Designing a minibinder against the ribosomal protein eS24

An arginine near the start of the target chain gives this site its character: it carries a positive charge, and the starting binder meets it with an acid. The target is the small ribosomal subunit protein eS24 from Thermoproteaceae, a component of the small subunit of the ribosome. The binder is a minibinder of 89 residues. Structures and outcomes here are all computed; no experiment stands behind any of them.

Target sequence: MTRLINVRDNRVISRKEVTMEVWHPGLPTPSRLQLREEVAKALGVDVKQIYVIRVVTEYGRHRSIIEAHVYDDPTVGERVEPLYVKLRNMPKEEARRLGRK

Starting binder sequence: GGNSAEDYKNGEVSVSELILGIESRMRELREILRRASPRVERKVRARLRMLELLRELVRKVPSGRVLIEDLKPFFPDAPKIIEELKRRQ

Predicted starting complex, target first:
């Protein structure tokens, strides 16, 4: 179960700064890629617009708090987000290839 | 008047003033580059790239006004620099 906690619009760079709650009782913390998909579904946007910034799992592992940035224009996200954030938001094979550069 | 002071109290700056502030900060950073160590140079160049992007994006803001809170990740000292520029005029 996923619940939107807060959304802040940053209108200068056309991104939404999103805080979400994900409930996963009895399950491990979802991967960043799974969380990107959950955020995409919850907001009705393309997964390419989304960068998961932080994932903090509560004691007892039933709930995680997610911070994400959602860009209207993904090319702005590519220019704003640090490399390590970008690498963590893509499949390992692609990240390994780009991280060599 | 007092329009500029009211802008700061309302948490906004005009795009025109902001562009002047961005350009002033970029000039300061370019001066720092001339004497920078390799580690400092990398940080300064990253900062310049972000300010260049910010300048590009703020020109597209339809209202012509920008919330100071929106600038914090990229240009947190913008109000200070803009205030200094106004004082020189």
């Amino acid at each position: 179960m996923t619940r939107l906690i807060n959304v802040r619009d940053n209108r200068v760079i056309s991104r939404k700064e999103v805080t979400m709650e994900v409930w996963h009782p009895g399950l491990p913390t979802p991967s960043r890629l799974q969380l990107r998909e959950e955020v995409a579904k919850a907001l009705g946007v393309d997964v390419k617009q989304i960068y998961v910034i932080r994932v903090v799992t509560e004691y007892g592992r039933h709930r995680s708090i997610i911070e994400a940035h959602v860009y209207d224009d993904p090319t702005v996200g590519e220019r704003v987000e640090p490399l390590y954030v970008k690498l963590r938001n893509m499949p390992k094979e692609e990240a390994r290839r780009l991280g060599r550069k | 008047g007092g329009n500029s002071a009211e802008d700061y109290k309302n948490g906004e700056v005009s795009v025109s003033e902001l562009i002047l502030g961005i350009e002033s900060r970029m000039r300061e950073l370019r001066e720092i580059l001339r004497r920078a160590s390799p580690r400092v140079e990398r940080k300064v160049r990253a900062r310049l790239r972000m300010l260049e992007l910010l300048r590009e994006l703020v020109r597209k803001v339809p209202s012509g006004r920008v919330l100071i809170e929106d600038l914090k990740p990229f240009f947190p000292d913008a109000p200070k620099i803009i205030e200094e520029l106004k004082r020189r005029q």

The arginine is the target's R8. Around it lie N10, R11, V12 and I13, and a helix adds V76, R79 and V80. The site therefore mixes positive charge with small greasy patches. In the starting model, the binder's helix 3 supplies M50 against V80, L53 against R79, E56 in a salt bridge with R79, and L57 against I13 and V76. V66, on a strand, meets V12. On helix 4, E69 lies against R8, while D70 forms a salt bridge with R8, hydrogen-bonds through its side chain to the backbone of R11 and through its own backbone to N10, and touches N10 and V12. F74, in the loop that follows, covers I13 and V80. Each trial below changes the working design, which is replaced only when a variant beats it.

Trial 1 is D70Y/F74I. It replaces the acid that holds R8 and the aromatic ring that rests on I13 and V80. The variant is far inferior by the score, and the working design stays. The model no longer settles on a trustworthy placement, so no new contacts can be read. Tyrosine has no carboxylate to pair with R8, which may be part of the reason, but the two mutations are not separated here.

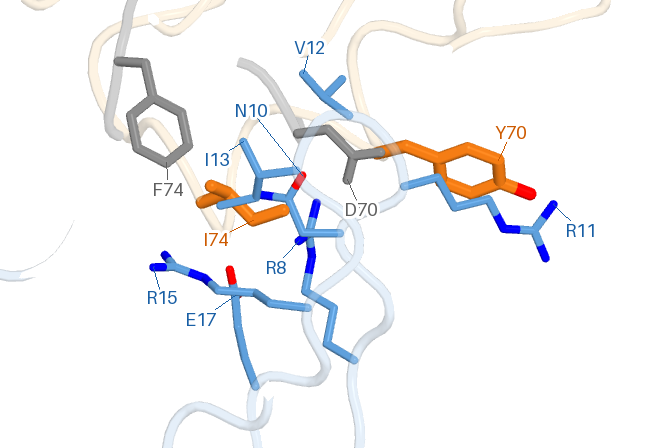
Close-up of D70Y and F74I, old side chains gray, new ones orange and target residues blue, including R8, R11, V12 and I13, with the variant laid onto the earlier design's pose. The close-ups each come from a single predicted structure, whose polar contacts are dashed; the text counts only contacts that most of the models share.

Trial 2 is L53Q/P73E. L53 sits on helix 3 against the target's R79; P73 is in the loop before F74 and makes only marginal contact with R15. Predicted affinity is far lower, and the working design is kept. Neither new residue has a reliable position. Glutamine gives up leucine's greasy surface for a polar group, a plausible cost, though the share owed to P73E is unknown.

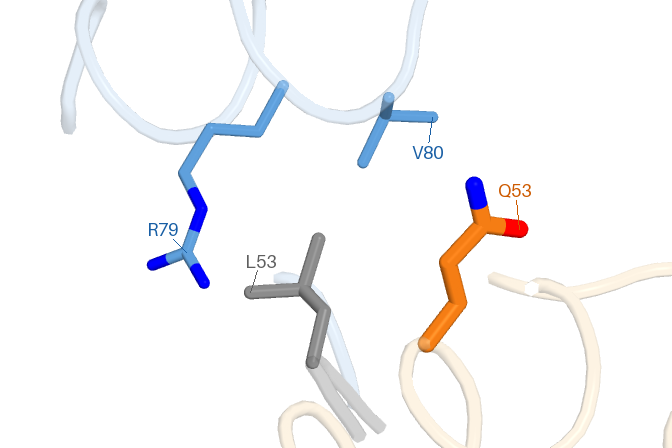
Close-up of L53Q near target residues R79 and V80, with the variant laid onto the earlier design's pose.

Trial 3 is L57Q/F74Y. L57, on helix 3, covers I13 and V76, and F74 covers I13 and V80, so both mutations fall on the greasy part of the site. By the score the variant is inferior, plainly though not drastically, and the working design carries on. The predicted interface is too uncertain to give new contacts. Both changes add polarity beside nonpolar target residues, which probably doesn't help; which one matters more cannot be told.

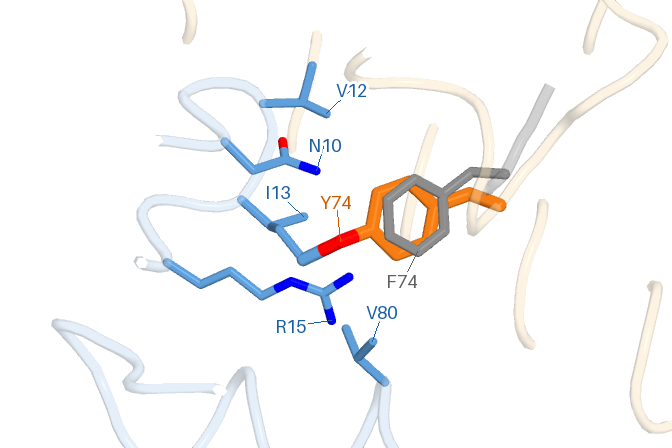
Close-up of F74Y near target residues V12, I13 and V80.

Trial 4 is L54F/L57A, two neighbors on helix 3. L54 lies just within reach of V12, while L57 holds I13 and V76. The result is far inferior by the score, and nothing is carried forward. Once more the binder has no dependable placement. One mutation adds bulk and the other removes it, so a poorer fit to the target's valines and isoleucine is a fair guess, with no way to divide the blame.

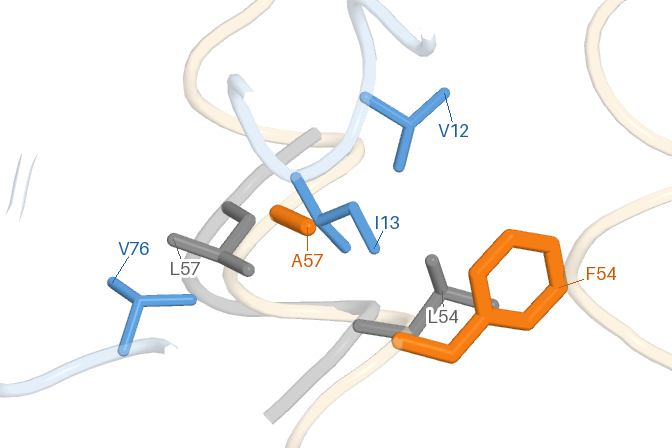
Close-up of L57A and L54F near target residues V12, I13 and V76, with the variant laid onto the earlier design's pose.

Trial 5 is D70A, a single mutation and so a cleaner test. D70 brings its salt bridge to R8, its hydrogen bonds at N10 and R11, and its contact with V12. Alanine keeps the backbone but drops the carboxylate. Predicted affinity falls far below that of the working design, which remains in place. The modelled complex loses its definition, and the likely reason is that nothing is left at this position to answer the charge on R8.

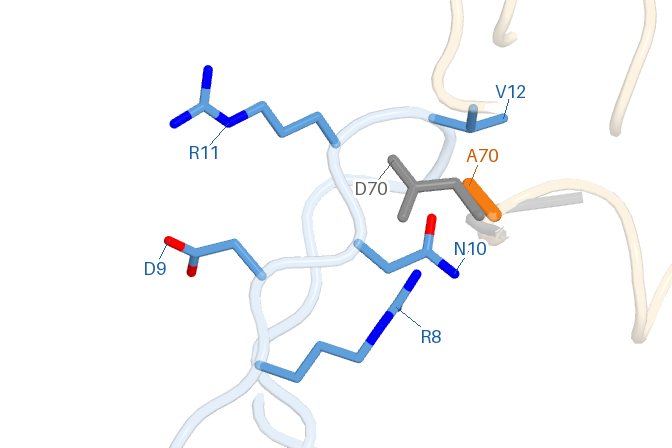
Close-up of D70A near target residues R8, N10, R11 and V12, with the variant laid onto the earlier design's pose.

Trial 6 is D70E, at the same position. The acid is retained, but its side chain is one carbon longer than that of D70, which pairs with R8. The score comes out about level, so the working design is not replaced. This time the contacts are readable. E70 keeps its backbone hydrogen bond to N10 and its side-chain hydrogen bond to the backbone of R11, but its salt bridge is now with R11 instead of R8. Its contact with V12 goes, as does the neighboring E69's contact with R8. Keeping a negative charge among arginines probably explains why so little is lost overall.

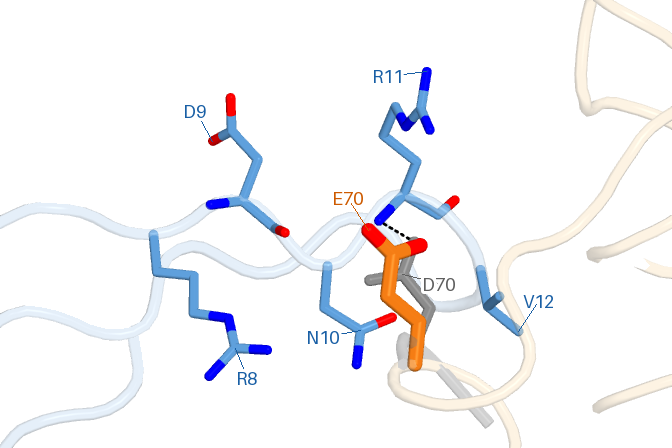
Close-up of D70E near target residues R8, N10, R11 and V12.

Trial 7 is E56N. E56 stands on helix 3 and forms a salt bridge with R79, on the target's helix. Asparagine is polar but uncharged. The variant proves far inferior by the score, and E56 stays. No confident contacts replace the old one. Asparagine cannot form a salt bridge, so the lost charge pairing with R79 is the natural suspect.

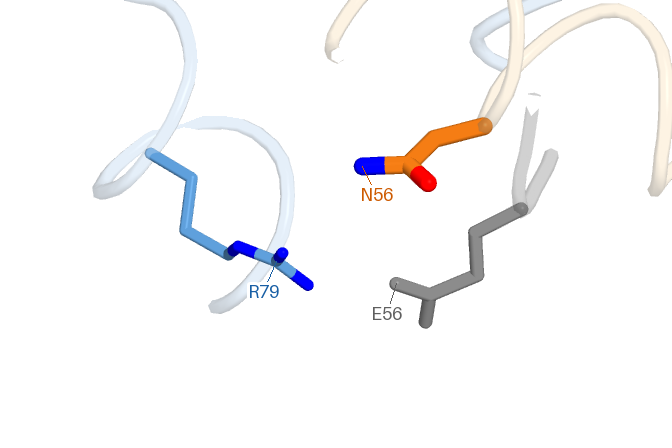
Close-up of E56N near target residue R79, with the variant laid onto the earlier design's pose.

Trial 8 is A78S, on helix 5. A78 has no steady contact with the target, and the mutation adds only a small hydroxyl group. Far superior by the score, the variant becomes the new working design, and S78 is carried into every later trial. S78 touches nothing on the target either, and M50 even loses its contact with V80. The contacts do not explain this gain.

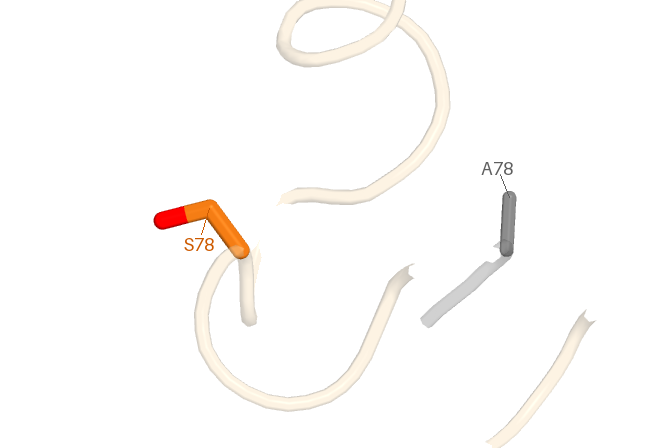
Close-up of A78S with the old binder laid onto the new pose; no target residue is close enough to be drawn.

Trial 9 is K80Y, also on helix 5. K80 has no lasting contact with the target, and the mutation trades a positive charge for an aromatic ring. Predicted affinity is practically unchanged, so the working design stands. Y80 finds no steady partner on the target, which fits a position that lies away from the interface.

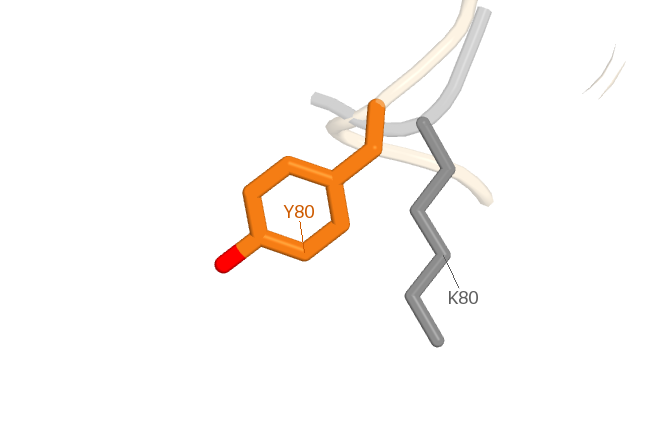
Close-up of K80Y; no target residue is close enough to be drawn.

Trial 10 is E69H. E69 is next to D70 on helix 4 and lies against R8. Histidine is a ring in place of an acid. The two designs score about the same, and E69 is retained. H69 still lies against R8, so contact at this spot seems to matter more than a full negative charge.

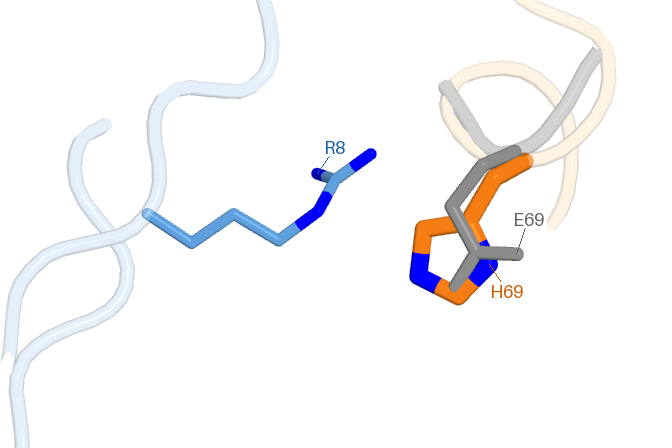
Close-up of E69H near target residue R8.

Trial 11 is D70N, which returns to the acid paired with R8. Asparagine is almost the same size as aspartate but has no charge. By the score this variant is far inferior, and D70 stays. The model offers no reliable arrangement for N70. Since size hardly changes, the missing negative charge is the likeliest cause.

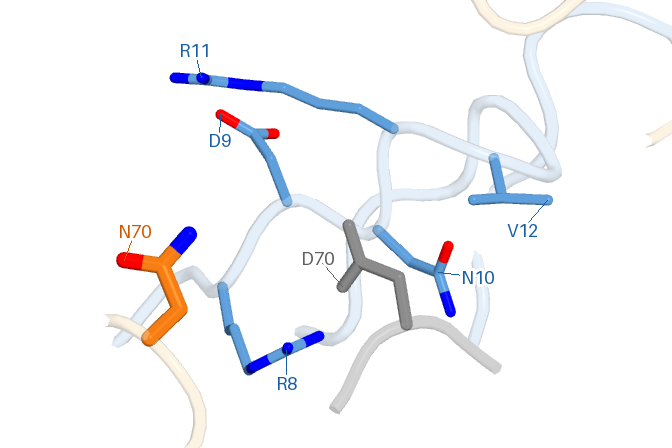
Close-up of D70N near target residues R8, N10, R11 and V12, with the variant laid onto the earlier design's pose.

Trial 12 is L54D. L54, on helix 3, makes only a slight contact with V12, and the mutation puts an acid in its place. Predicted affinity is far lower, and the working design is unchanged. Yet here the contacts can be read, and D54 gains a salt bridge with R79. V61 and F74 also pick up V12. Against that, L57 loses I13, E69 loses R8, and D70 loses its side-chain hydrogen bond to the backbone of R11. The new charge pair apparently does not repay those losses.

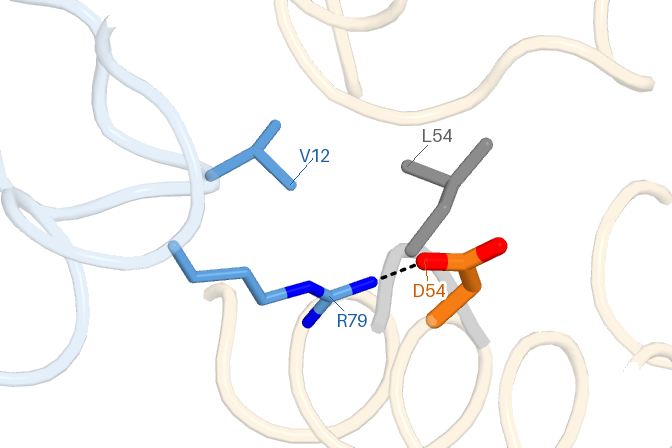
Close-up of L54D near target residues V12 and R79.

Trial 13 is D70H/P73D. D70 has its usual partners, R8, N10, R11 and V12, while P73 now rests on I13 in the working design. The variant is far inferior by the score, and both original residues remain. Neither H70 nor D73 settles into a clear contact. Histidine lacks the carboxylate that pairs with R8, and D73 sets a charge beside a greasy isoleucine; either could hurt, and the trial does not tell them apart.

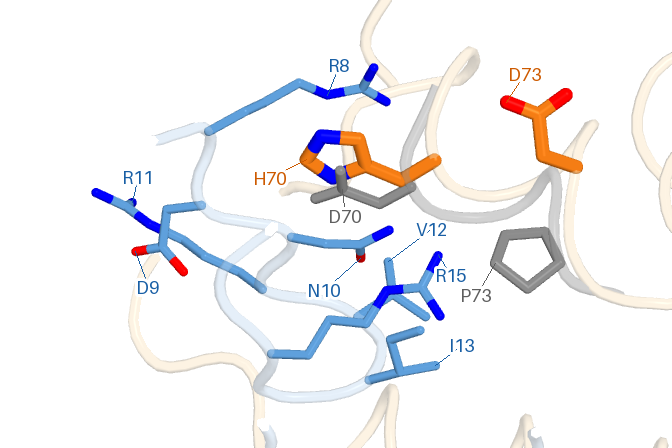
Close-up of D70H and P73D near target residues R8, N10, R11 and I13.

Trial 14 is D70T. Threonine, put in place of the acid that pairs with R8, is polar and of modest size but uncharged. Once again predicted affinity drops a long way, and D70 is kept. T70 has no trustworthy contacts. A hydroxyl group can hydrogen-bond but cannot supply the negative charge that R8 appears to need.

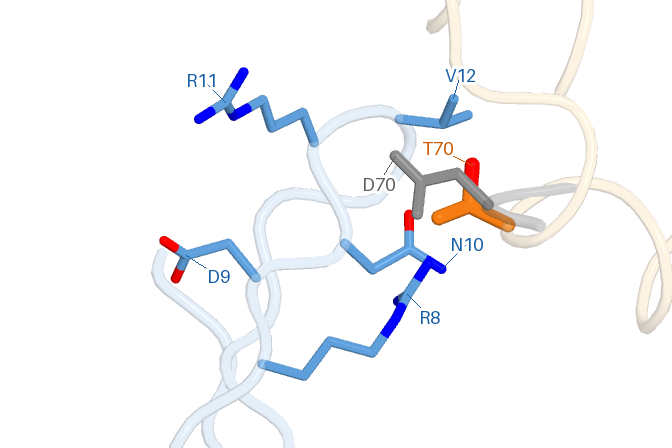
Close-up of D70T near target residues R8, N10, R11 and V12, with the variant laid onto the earlier design's pose.

Trial 15 is R34E/E84R. R34 is on helix 2 and E84 on helix 5, and neither has a steady contact with the target. Together the mutations swap one positive and one negative charge, leaving the binder's net charge as it was. The pair is superior by the score, a clear step up, and both mutations join S78 in the working design. E34 and R84 remain without steady target contacts, so the interface offers no explanation, and the two were never tried apart.

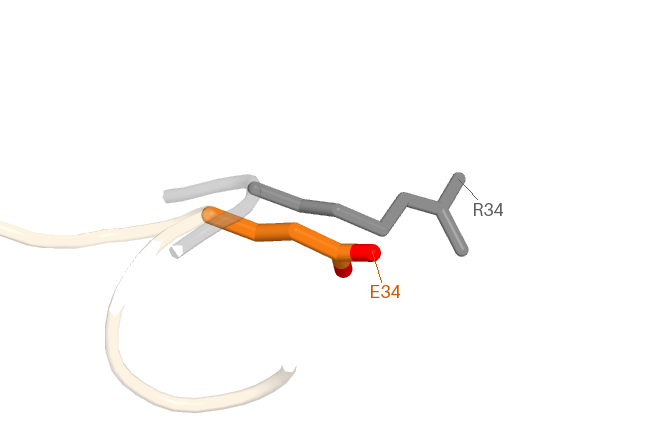
Close-up of R34E; no target residue is close enough to be drawn.

Trial 16 is F74K. In the current working design, F74 rests on I13 from its loop. Lysine is long and positively charged where phenylalanine is aromatic and nonpolar. The variant is far inferior by the score, so F74 stays. K74 has no dependable placement in the model. A positive charge suits neither the greasy I13 nor a surface already rich in arginine, which is probably why it fails.

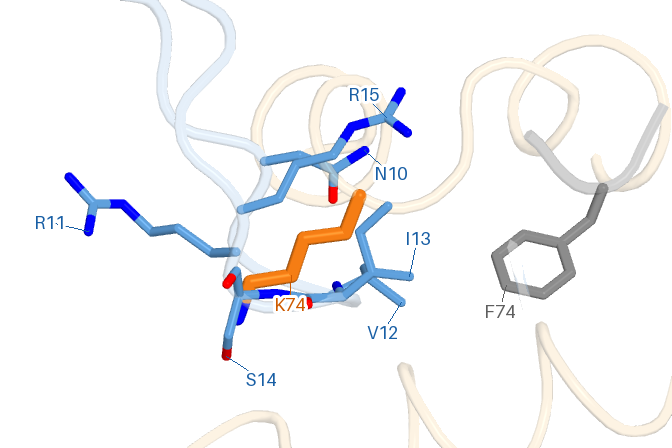
Close-up of F74K near target residues R11, V12, I13 and R15, with the variant laid onto the earlier design's pose.

The best design is therefore the start plus A78S, R34E and E84R, and it is far superior to the start by the score. Its predicted interface is a confident one and keeps most of the original contacts, with L57 now reaching V12 as well as I13 and V76, and P73 resting on I13.

Final binder sequence: GGNSAEDYKNGEVSVSELILGIESRMRELREILERASPRVERKVRARLRMLELLRELVRKVPSGRVLIEDLKPFFPDSPKIIERLKRRQ

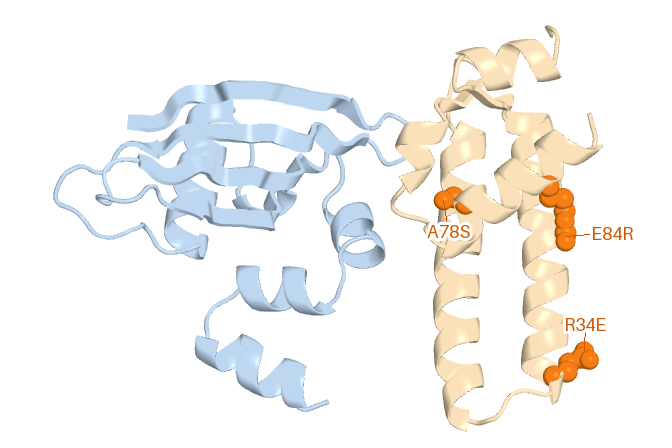
The whole final complex, target pale blue and binder pale orange, with the side chains that differ from the start as orange spheres.

What does this target want from a binder? Above all, the predictions favor an acid at position 70, facing R8 and R11. Aspartate and glutamate score about alike, while alanine, asparagine and threonine, each tried alone, all fall far behind. Tyrosine and histidine fared badly too, but only alongside other mutations. Position 56 also favors an acid, to pair with R79, although asparagine is the only substitute tested. Position 69 is more forgiving, since glutamate and histidine both lie against R8.

The greasy target residues V12, I13 and V76 call for nonpolar partners. At position 74 the predictions favor phenylalanine: lysine alone is far worse, and isoleucine and tyrosine did poorly in pairs. Leucine looks right at 53 and 57, and proline at 73, but the evidence there comes only from paired mutations. At 54, avoid an acid, even one that gains a salt bridge with R79. V66 touches V12 throughout the working designs and was never varied, so its importance remains open.

Finally, the gains came from positions 78, 34 and 84, which do not touch the target. The predictions favor keeping the contact residues and exploring such outlying positions, while accepting that the contacts cannot say why those changes help.